# Designing a minibinder against a pyridoxamine 5'-phosphate oxidase family protein

The target is a pyridoxamine 5'-phosphate oxidase family protein from Phycisphaerae, possibly just one domain of it.

Target sequence: MDPINLDAIHQFLDDALIGRLAMSDPEGRPYVIPMPFCRDGNTIYLRVPNAGRKAEILRHNNRVCLEVDWIAEQMRDYASVLVEGRLVDVDDAAEKSVARAANESKYSRLRPDYRPGHQRSTALEALPLKKIVLENISGRRMSPELRVAK

Starting binder, 94 residues: RPIFTPEQEARLIEILRDAGFDDDDARELFKLIVLLLREEYGENVTIADLREHAEEVVDLIIDLAEEFGGIGLFLAGLSREQAASSLAQFLSEA

The two are predicted to dock like this:
């Protein structure tokens, strides 16, 4: 499986409907959930509730890994991307607007039935928006053209 | 001053779970729905008020759910219209 460059990683992230957000509590117990997400530049945005099991884990340990993959039939062509970092709140209104626009752009393209909410409301502003402060990003791909004939 | 009785709350959370939200997400989304409805209709809004505006209320809830992160609506195969129908029935029965 060969590493891919950052532009290829970004394109892969922009085409994936969901990722899998991995986290662990202070005792090392793993927890993984599927999440929609979007990208602007090198920043990954996603929404995580401020209460419940996810929120409790992240309050005590905000280290996360977002895994994104796809696998062609019989694993002959596959790729995966890992985004590792710390999950932090997005409180800045301008940054929230950037993330909202990135989300709309991605999901209006990927989902024919996507319909963004457009209400100016405190509930919409209270939606917990977070970002991954990047510590490492990597991508790898295996394709039929790269396999050694045996 | 709650908008919903505990029984109504449980039913709304179940509608959200049936739409594909896990329990934690459904409970958090419920809290945001209450915040939304109070902002839109006033702090003293009642279920009768919501019933009078049922179509608008359903649209507001669905829009919020999709902005919340909507993974249930993405992956469970529910259309916006199917979720709207469940919510409309909830309001009519509440």
């Amino acid at each position: 499986m060969d590493p891919i460059n950052l532009d290829a990683i970004h394109q892969f992230l922009d085409d994936a409907l969901i990722g899998r957000l991995a986290m662990s509590d202070p005792e090392g117990r793993p927890y993984v959930i599927p999440m929609p997400f979007c990208r602007d530049g090198n920043t990954i945005y996603l929404r995580v509730p401020n209460a419940g099991r996810k929120a409790e884990i992240l309050r005590h340990n905000n280290r996360v890994c977002l895994e994104v993959d796809w696998i062609a039939e019989q694993m002959r062509d596959y790729a995966s991307v890992l985004v590792e970092g710390r999950l932090v709140d997005v409180d800045d209104a301008a940054e929230k607007s950037v993330a909202r626009a990135a989300n709309e752009s991605k999901y209006s393209r990927l989902r024919p039935d996507y319909r963004p909410g457009h209400q100016r409301s405190t509930a919409l502003e209270a939606l917990p928006l977070k970002k991954i402060v990047l510590e490492n990003i990597s991508g790898r791909r295996m394709s039929p053209e790269l396999r050694v004939a045996k | 001053r709650p908008i919903f009785t505990p029984e109504q709350e449980a039913r709304l959370i179940e509608i959200l779970r049936d739409a594909g939200f896990d329990d934690d997400d459904a409970r958090e989304l419920f809290k945001l729905i209450v915040l939304l409805l109070r902002e839109e209709y006033g702090e003293n809004v009642t279920i009768a008020d919501l019933r009078e505006h049922a179509e608008e209320v359903v649209d507001l809830i669905i829009d919020l759910a999709e902005e919340f992160g909507g993974i249930g609506l993405f992956l469970a195969g529910l259309s916006r219209e199917q979720a709207a129908s469940s919510l409309a029935q909830f309001l009519s029965e509440a």

The target's site includes a strand carrying Pro34 and Met35, loops bearing Ile18, Pro36, Pro49, Arg111 and Arg115, and a helical stretch around Thr122. All structures and outcomes here come from computation, not experiment. Each round mutates the binder's parent sequence, the best design so far.

## Round 1: I71S

Problem: The binder's loop residue Ile71 rests against the target's Pro34, Met35 and Pro36. Say whether I71S raises predicted binding.

Solution: It does. Ser71 only grazes target Pro34, while binder Leu75 gains contact with target Pro36. The smaller side chain may leave room for its neighbour to settle. I71S joins the parent sequence.

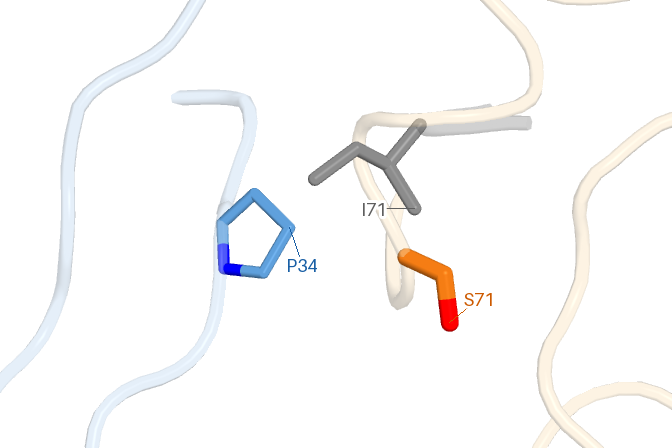
I71S near target Pro34, with the old binder overlaid on the new pose: old side chain gray, new one orange, target blue. In every panel, a dashed line is a polar contact in that particular model; the text goes by what most predictions agree on, which may be fewer bonds.

## Round 2: D22G/E67I

Problem: Binder Asp22, in a loop, has no consistent target partner, and Glu67 in helix 3 touches target Leu124. Will D22G/E67I let the modelled binder engage the target more strongly?

Solution: No, far less strongly, and the pair is dropped. The complex cannot be modelled reliably, so new contacts are unknown. Glycine may loosen the loop, or branched isoleucine may suit the helix poorly.

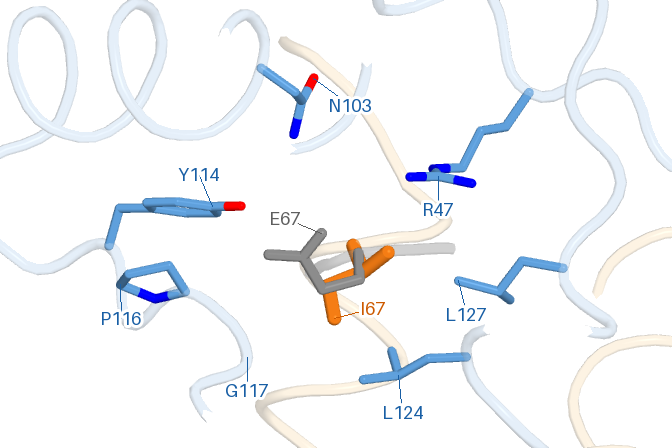
E67I, overlaid on the earlier pose, near target Arg47, Leu124 and Leu127.

## Round 3: G72Y/L75I

Problem: In binder helix 4, Gly72 skims the target's Ile18 and Pro34, and Leu75 meets its Pro36. Does G72Y/L75I confer improved predicted recognition?

Solution: No; recognition is about the same, and the parent stays. Tyr72 contacts target Ile18. Ile75 reaches target Ile18, Pro34, Met35 and Pro36, and its backbone hydrogen-bonds to Arg111. Losses elsewhere, including binder Asp63's salt bridge to target Arg115, may offset these gains.

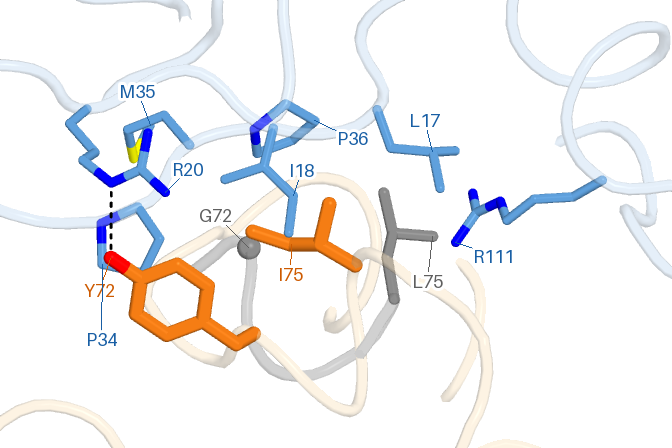
G72Y/L75I beside target Ile18, Pro34, Met35 and Pro36.

## Round 4: E39D/L75F

Problem: Glu39 in binder helix 2 hydrogen-bonds to target Thr122, and binder Leu75 touches target Pro36. How does E39D/L75F fare in prediction against the parent sequence?

Solution: It fares worse and is discarded. Asp39 keeps the hydrogen bonds, while Phe75 trades target Pro36 for Ile18. The ring may fit poorly, though the shorter acid could also contribute.

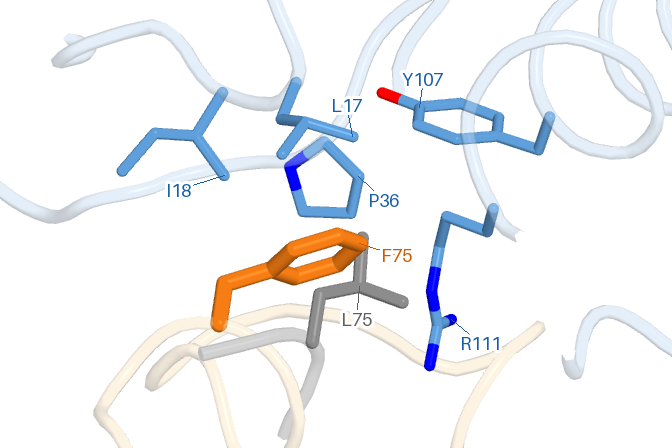
L75F near target Ile18, Pro36 and Arg111.

## Round 5: F68H

Problem: Phe68 in binder helix 3 lies against the target's Pro49 and Leu127. Does F68H weaken or strengthen the predicted grip?

Solution: It weakens it, so Phe68 stays. His68 touches the same residues, but its smaller, more polar ring is probably a poorer match for these hydrophobic partners.

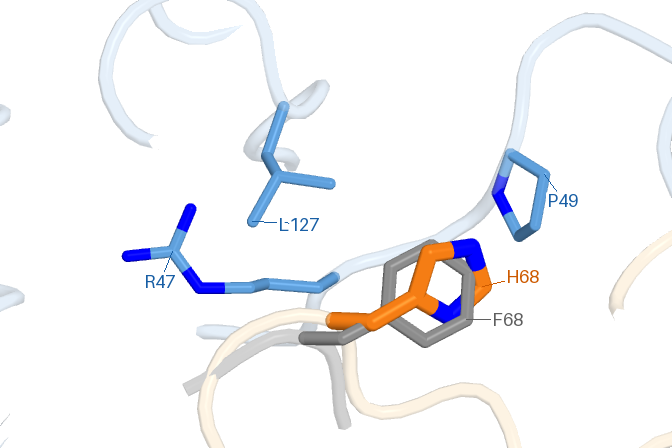
F68H beside target Arg47, Pro49 and Leu127.

## Round 6: L64Y

Problem: Leu64 in binder helix 3 lightly brushes the target's Ala123, Leu124 and Leu127. Tell whether L64Y affects predicted binding.

Solution: It seems to: binding weakens, and Leu64 stays. Tyr64 contacts target Ala123 and Leu127 and hydrogen-bonds to the Ala123 backbone. However, binder Leu75 loses target Pro36 and binder Asp59 loses target Arg115, suggesting that the added bulk disturbs the fit elsewhere.

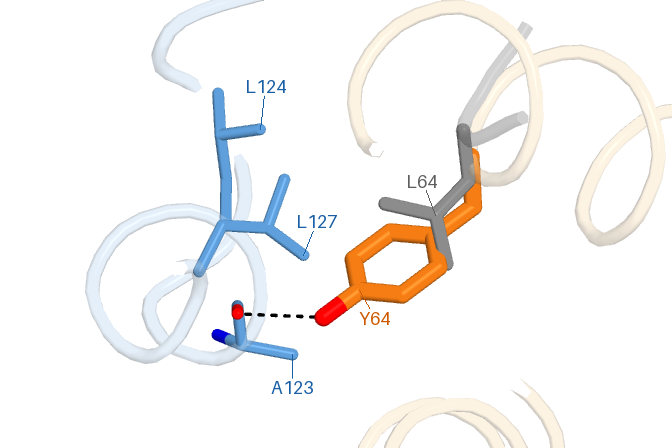
L64Y beside target Ala123, Leu124 and Leu127.

## Round 7: E67H/R80Y

Problem: Binder Glu67 touches target Leu124, and Arg80 in binder helix 5 sits near the similarly positive target Arg115. Say whether E67H/R80Y raises predicted binding.

Solution: It doesn't; it lowers it, and the parent stands. His67 still meets target Leu124 and Tyr80 finds target Tyr114. The binder repositions, with its Leu35 and Leu75 losing target Ala123 and Pro36, which may outweigh any relief from repulsion.

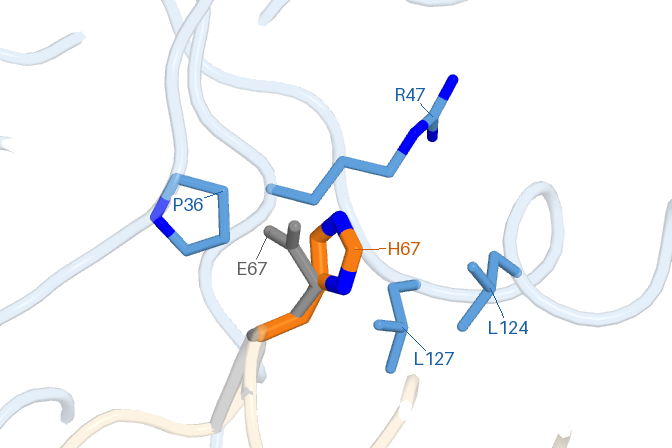
E67H near target Arg47, Leu124 and Leu127, with the old binder overlaid on the new pose.

## Round 8: E66M/G72E

Problem: Glu66 in binder helix 3 forms a salt bridge with target Arg111 and touches Tyr114; binder Gly72 skims target Ile18 and Pro34. Will E66M/G72E let the modelled binder engage more strongly?

Solution: Yes, more strongly, and both mutations enter the parent sequence. Met66 lies along target Arg111. Glu72 contacts target Ile18 and Pro34 and forms a salt bridge with Arg20. Glutamate plausibly suits this spot by pairing a short hydrocarbon stem with a charged tip, but neither mutation is tested alone.

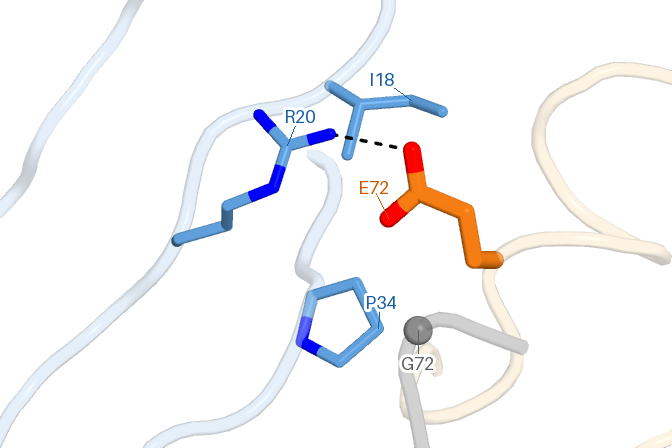
G72E beside target Ile18, Arg20 and Pro34, with the old binder overlaid on the new pose.

## Round 9: D24L/L75F

Problem: Asp24 in binder helix 2 hydrogen-bonds to the backbone of target Arg53. Binder Leu75 now nestles among target Ile18, Pro34, Met35 and Pro36. Does D24L/L75F improve predicted recognition?

Solution: No, recognition worsens sharply, and the pair is rejected. Leu24 touches target Arg53 without the hydrogen bond, and Phe75 keeps only Ile18 and Pro36. Either loss could matter, though the result echoes round 4.

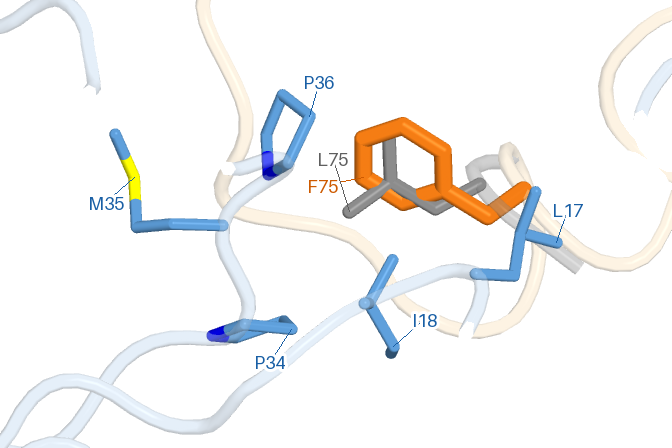
L75F beside target Ile18, Pro34, Met35 and Pro36.

## Round 10: E28I/R80A

Problem: Glu28 in binder helix 2 touches target Ala51. Binder Arg80 forms a salt bridge with target Asp113 but lies near the positive Arg111. How does E28I/R80A compare with the parent in prediction?

Solution: It fares about equally and is not kept. Ile28 meets target Gly52, and Ala80 has no lasting contact. Removing an attraction and a repulsion together may roughly balance out.

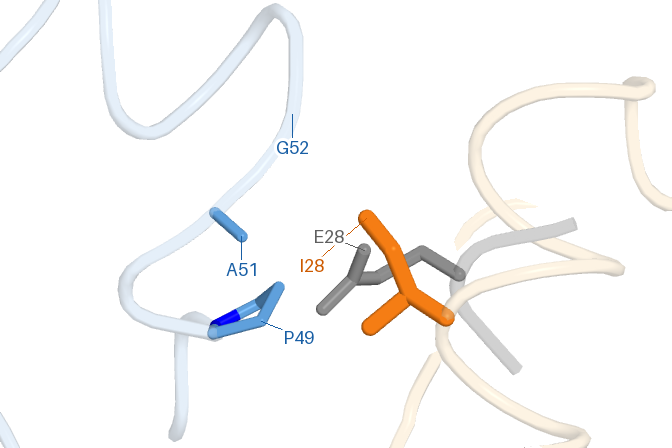
E28I near target Pro49, Ala51 and Gly52.

## Round 11: E67M/F68Q

Problem: Binder Glu67 and Phe68 touch target Leu124 and Pro49, respectively. Does E67M/F68Q weaken or strengthen the predicted grip?

Solution: It weakens it greatly, and the parent is retained. No dependable binding arrangement emerges. Making position 68 polar probably hurts, as in round 5, but replacing Glu67 may share the blame.

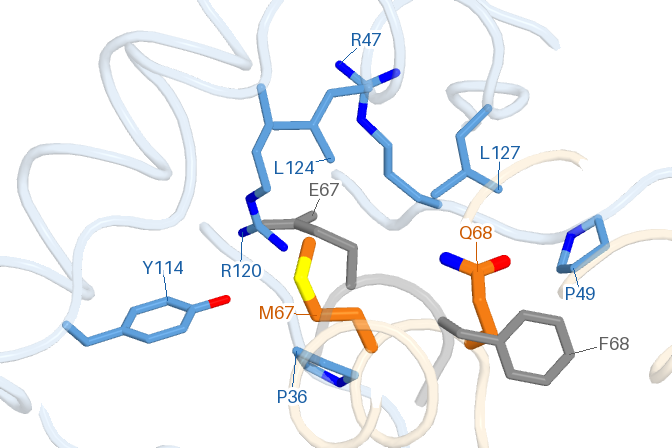
E67M/F68Q near target Arg47, Pro49, Leu124 and Leu127.

## Round 12: E56G/F74L

Problem: Neither Glu56 in binder helix 3 nor Phe74 in helix 4 holds a persistent target contact. Tell whether E56G/F74L affects predicted binding.

Solution: It seems to: binding improves, and both mutations are carried forward. Neither new residue engages the target, so direct contacts do not explain this. Binder Leu32, Leu35 and Glu39 gain target Leu127, Thr122 and Arg120, respectively, and binder Arg80 no longer crowds target Arg111. The binder may simply seat better.

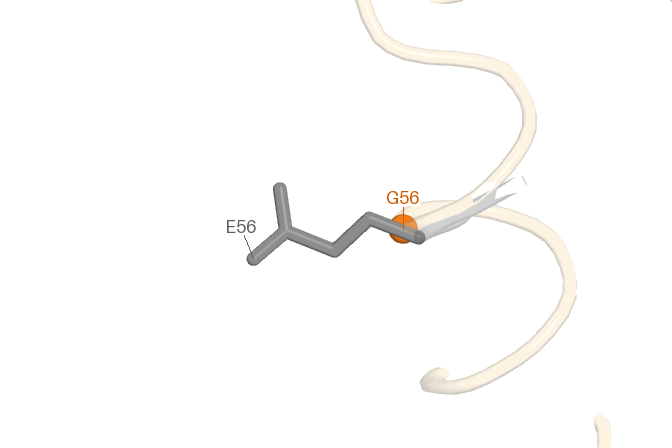
E56G, with no target residue close enough to draw.

## Round 13: D63S/L75Y

Problem: Asp63 in binder helix 3 forms a salt bridge with target Arg115. Binder Leu75 contacts target Ile18 and Pro34 through Pro36, and its backbone hydrogen-bonds to Arg111. Say whether D63S/L75Y raises predicted binding.

Solution: It doesn't; it lowers it, so neither is adopted. Ser63 gives up the salt bridge and touches target His118, while Tyr75 meets only target Leu17 and Ile18. The lost charge and the bulky ring are both plausible causes.

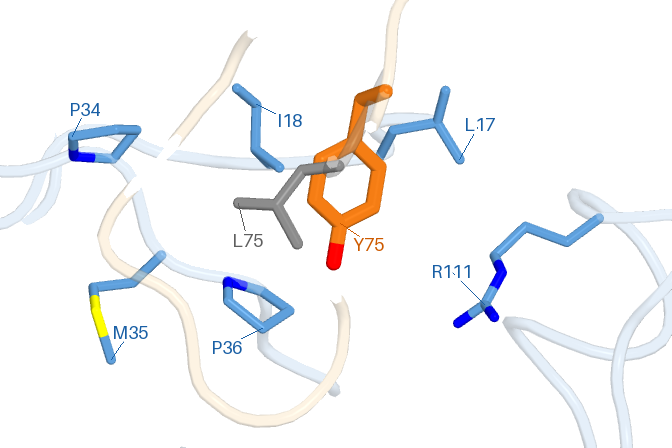
L75Y near target Leu17, Ile18, Pro34 and Pro36.

## Round 14: E67N/A83F

Problem: Binder Glu67 now just grazes target Pro36, Arg47 and Leu127, and Ala83 in helix 5 has no regular partner. Will E67N/A83F let the modelled binder engage more strongly?

Solution: No, less strongly, and the parent stays. Asn67 touches target Leu124, Phe83 finds no partner, and binder Glu39 loses contacts with target Arg120 and Ser121. Every replacement of Glu67 removes a negative charge near target Arg47, a possible but unisolated cause.

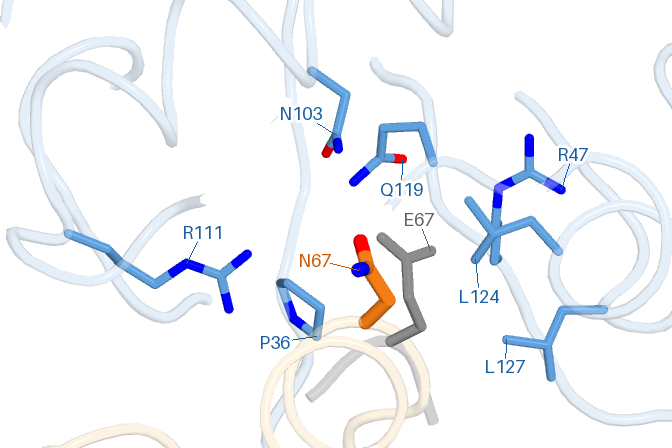
E67N near target Arg47, Leu124 and Leu127.

## Round 15: E28Q

Problem: Binder Glu28 rests against target Ala51 and Gly52. Does E28Q confer improved predicted recognition?

Solution: No; recognition is essentially unaffected, and Glu28 stays. Gln28 keeps both contacts, although binder Leu32 and Glu39 lose some of theirs. Charge seems unimportant beside these small, neutral target residues.

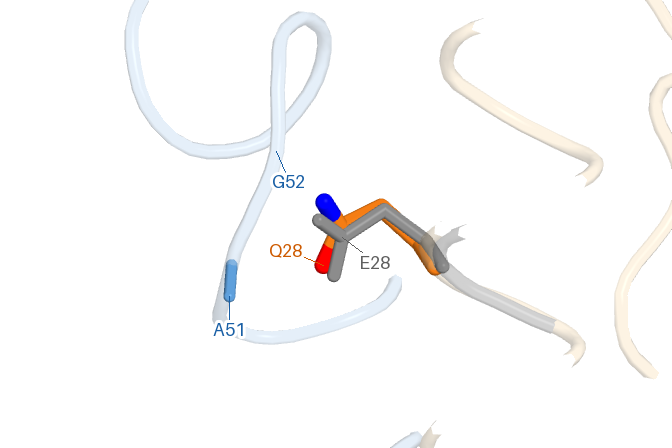
E28Q beside target Ala51 and Gly52.

## The resulting design

The best design, from round 12, carries E56G/E66M/I71S/G72E/F74L. It is predicted to bind far better than the starting binder, with a confidently modelled interface.

Final sequence: RPIFTPEQEARLIEILRDAGFDDDDARELFKLIVLLLREEYGENVTIADLREHAEGVVDLIIDLAMEFGGSELLLAGLSREQAASSLAQFLSEA

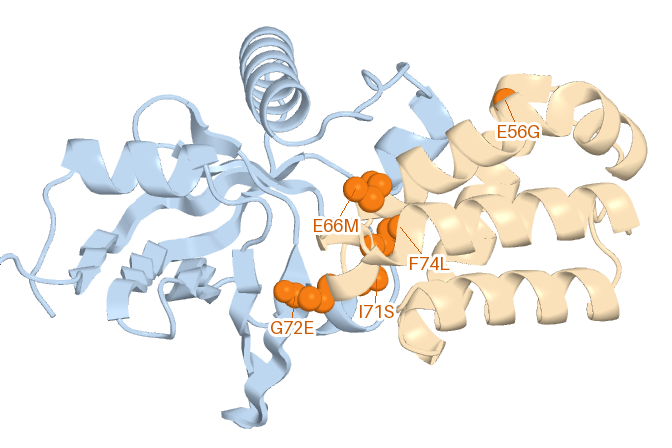
The final complex, target pale blue and binder pale orange, with side chains that differ from the start as orange spheres.

## What the target wants

The predictions favor hydrophobic anchors of the proper size: binder Phe68 against target Pro49 and Leu127, and binder Leu75 against target Ile18 and Pro34 through Pro36. Isoleucine appears tolerable at 75. Small serine is preferred to isoleucine at 71, and leucine to tyrosine at 64.

The best model surrounds these anchors with acids facing the target's basic residues: binder Asp25 with Lys54, Glu40 with Arg120, Asp59 and Asp63 with Arg115, and Glu72 with Arg20. Binder Glu39 hydrogen-bonds to target Ser121 and Thr122, Leu32, Leu35 and Leu36 line that same stretch of the target, and Met66 lies along target Arg111. Binder position 28 seems permissive.

The predictions argue against polar residues at binder position 68. They also disfavor aromatic rings at 75 and replacing Glu67, though those changes only appear alongside other mutations.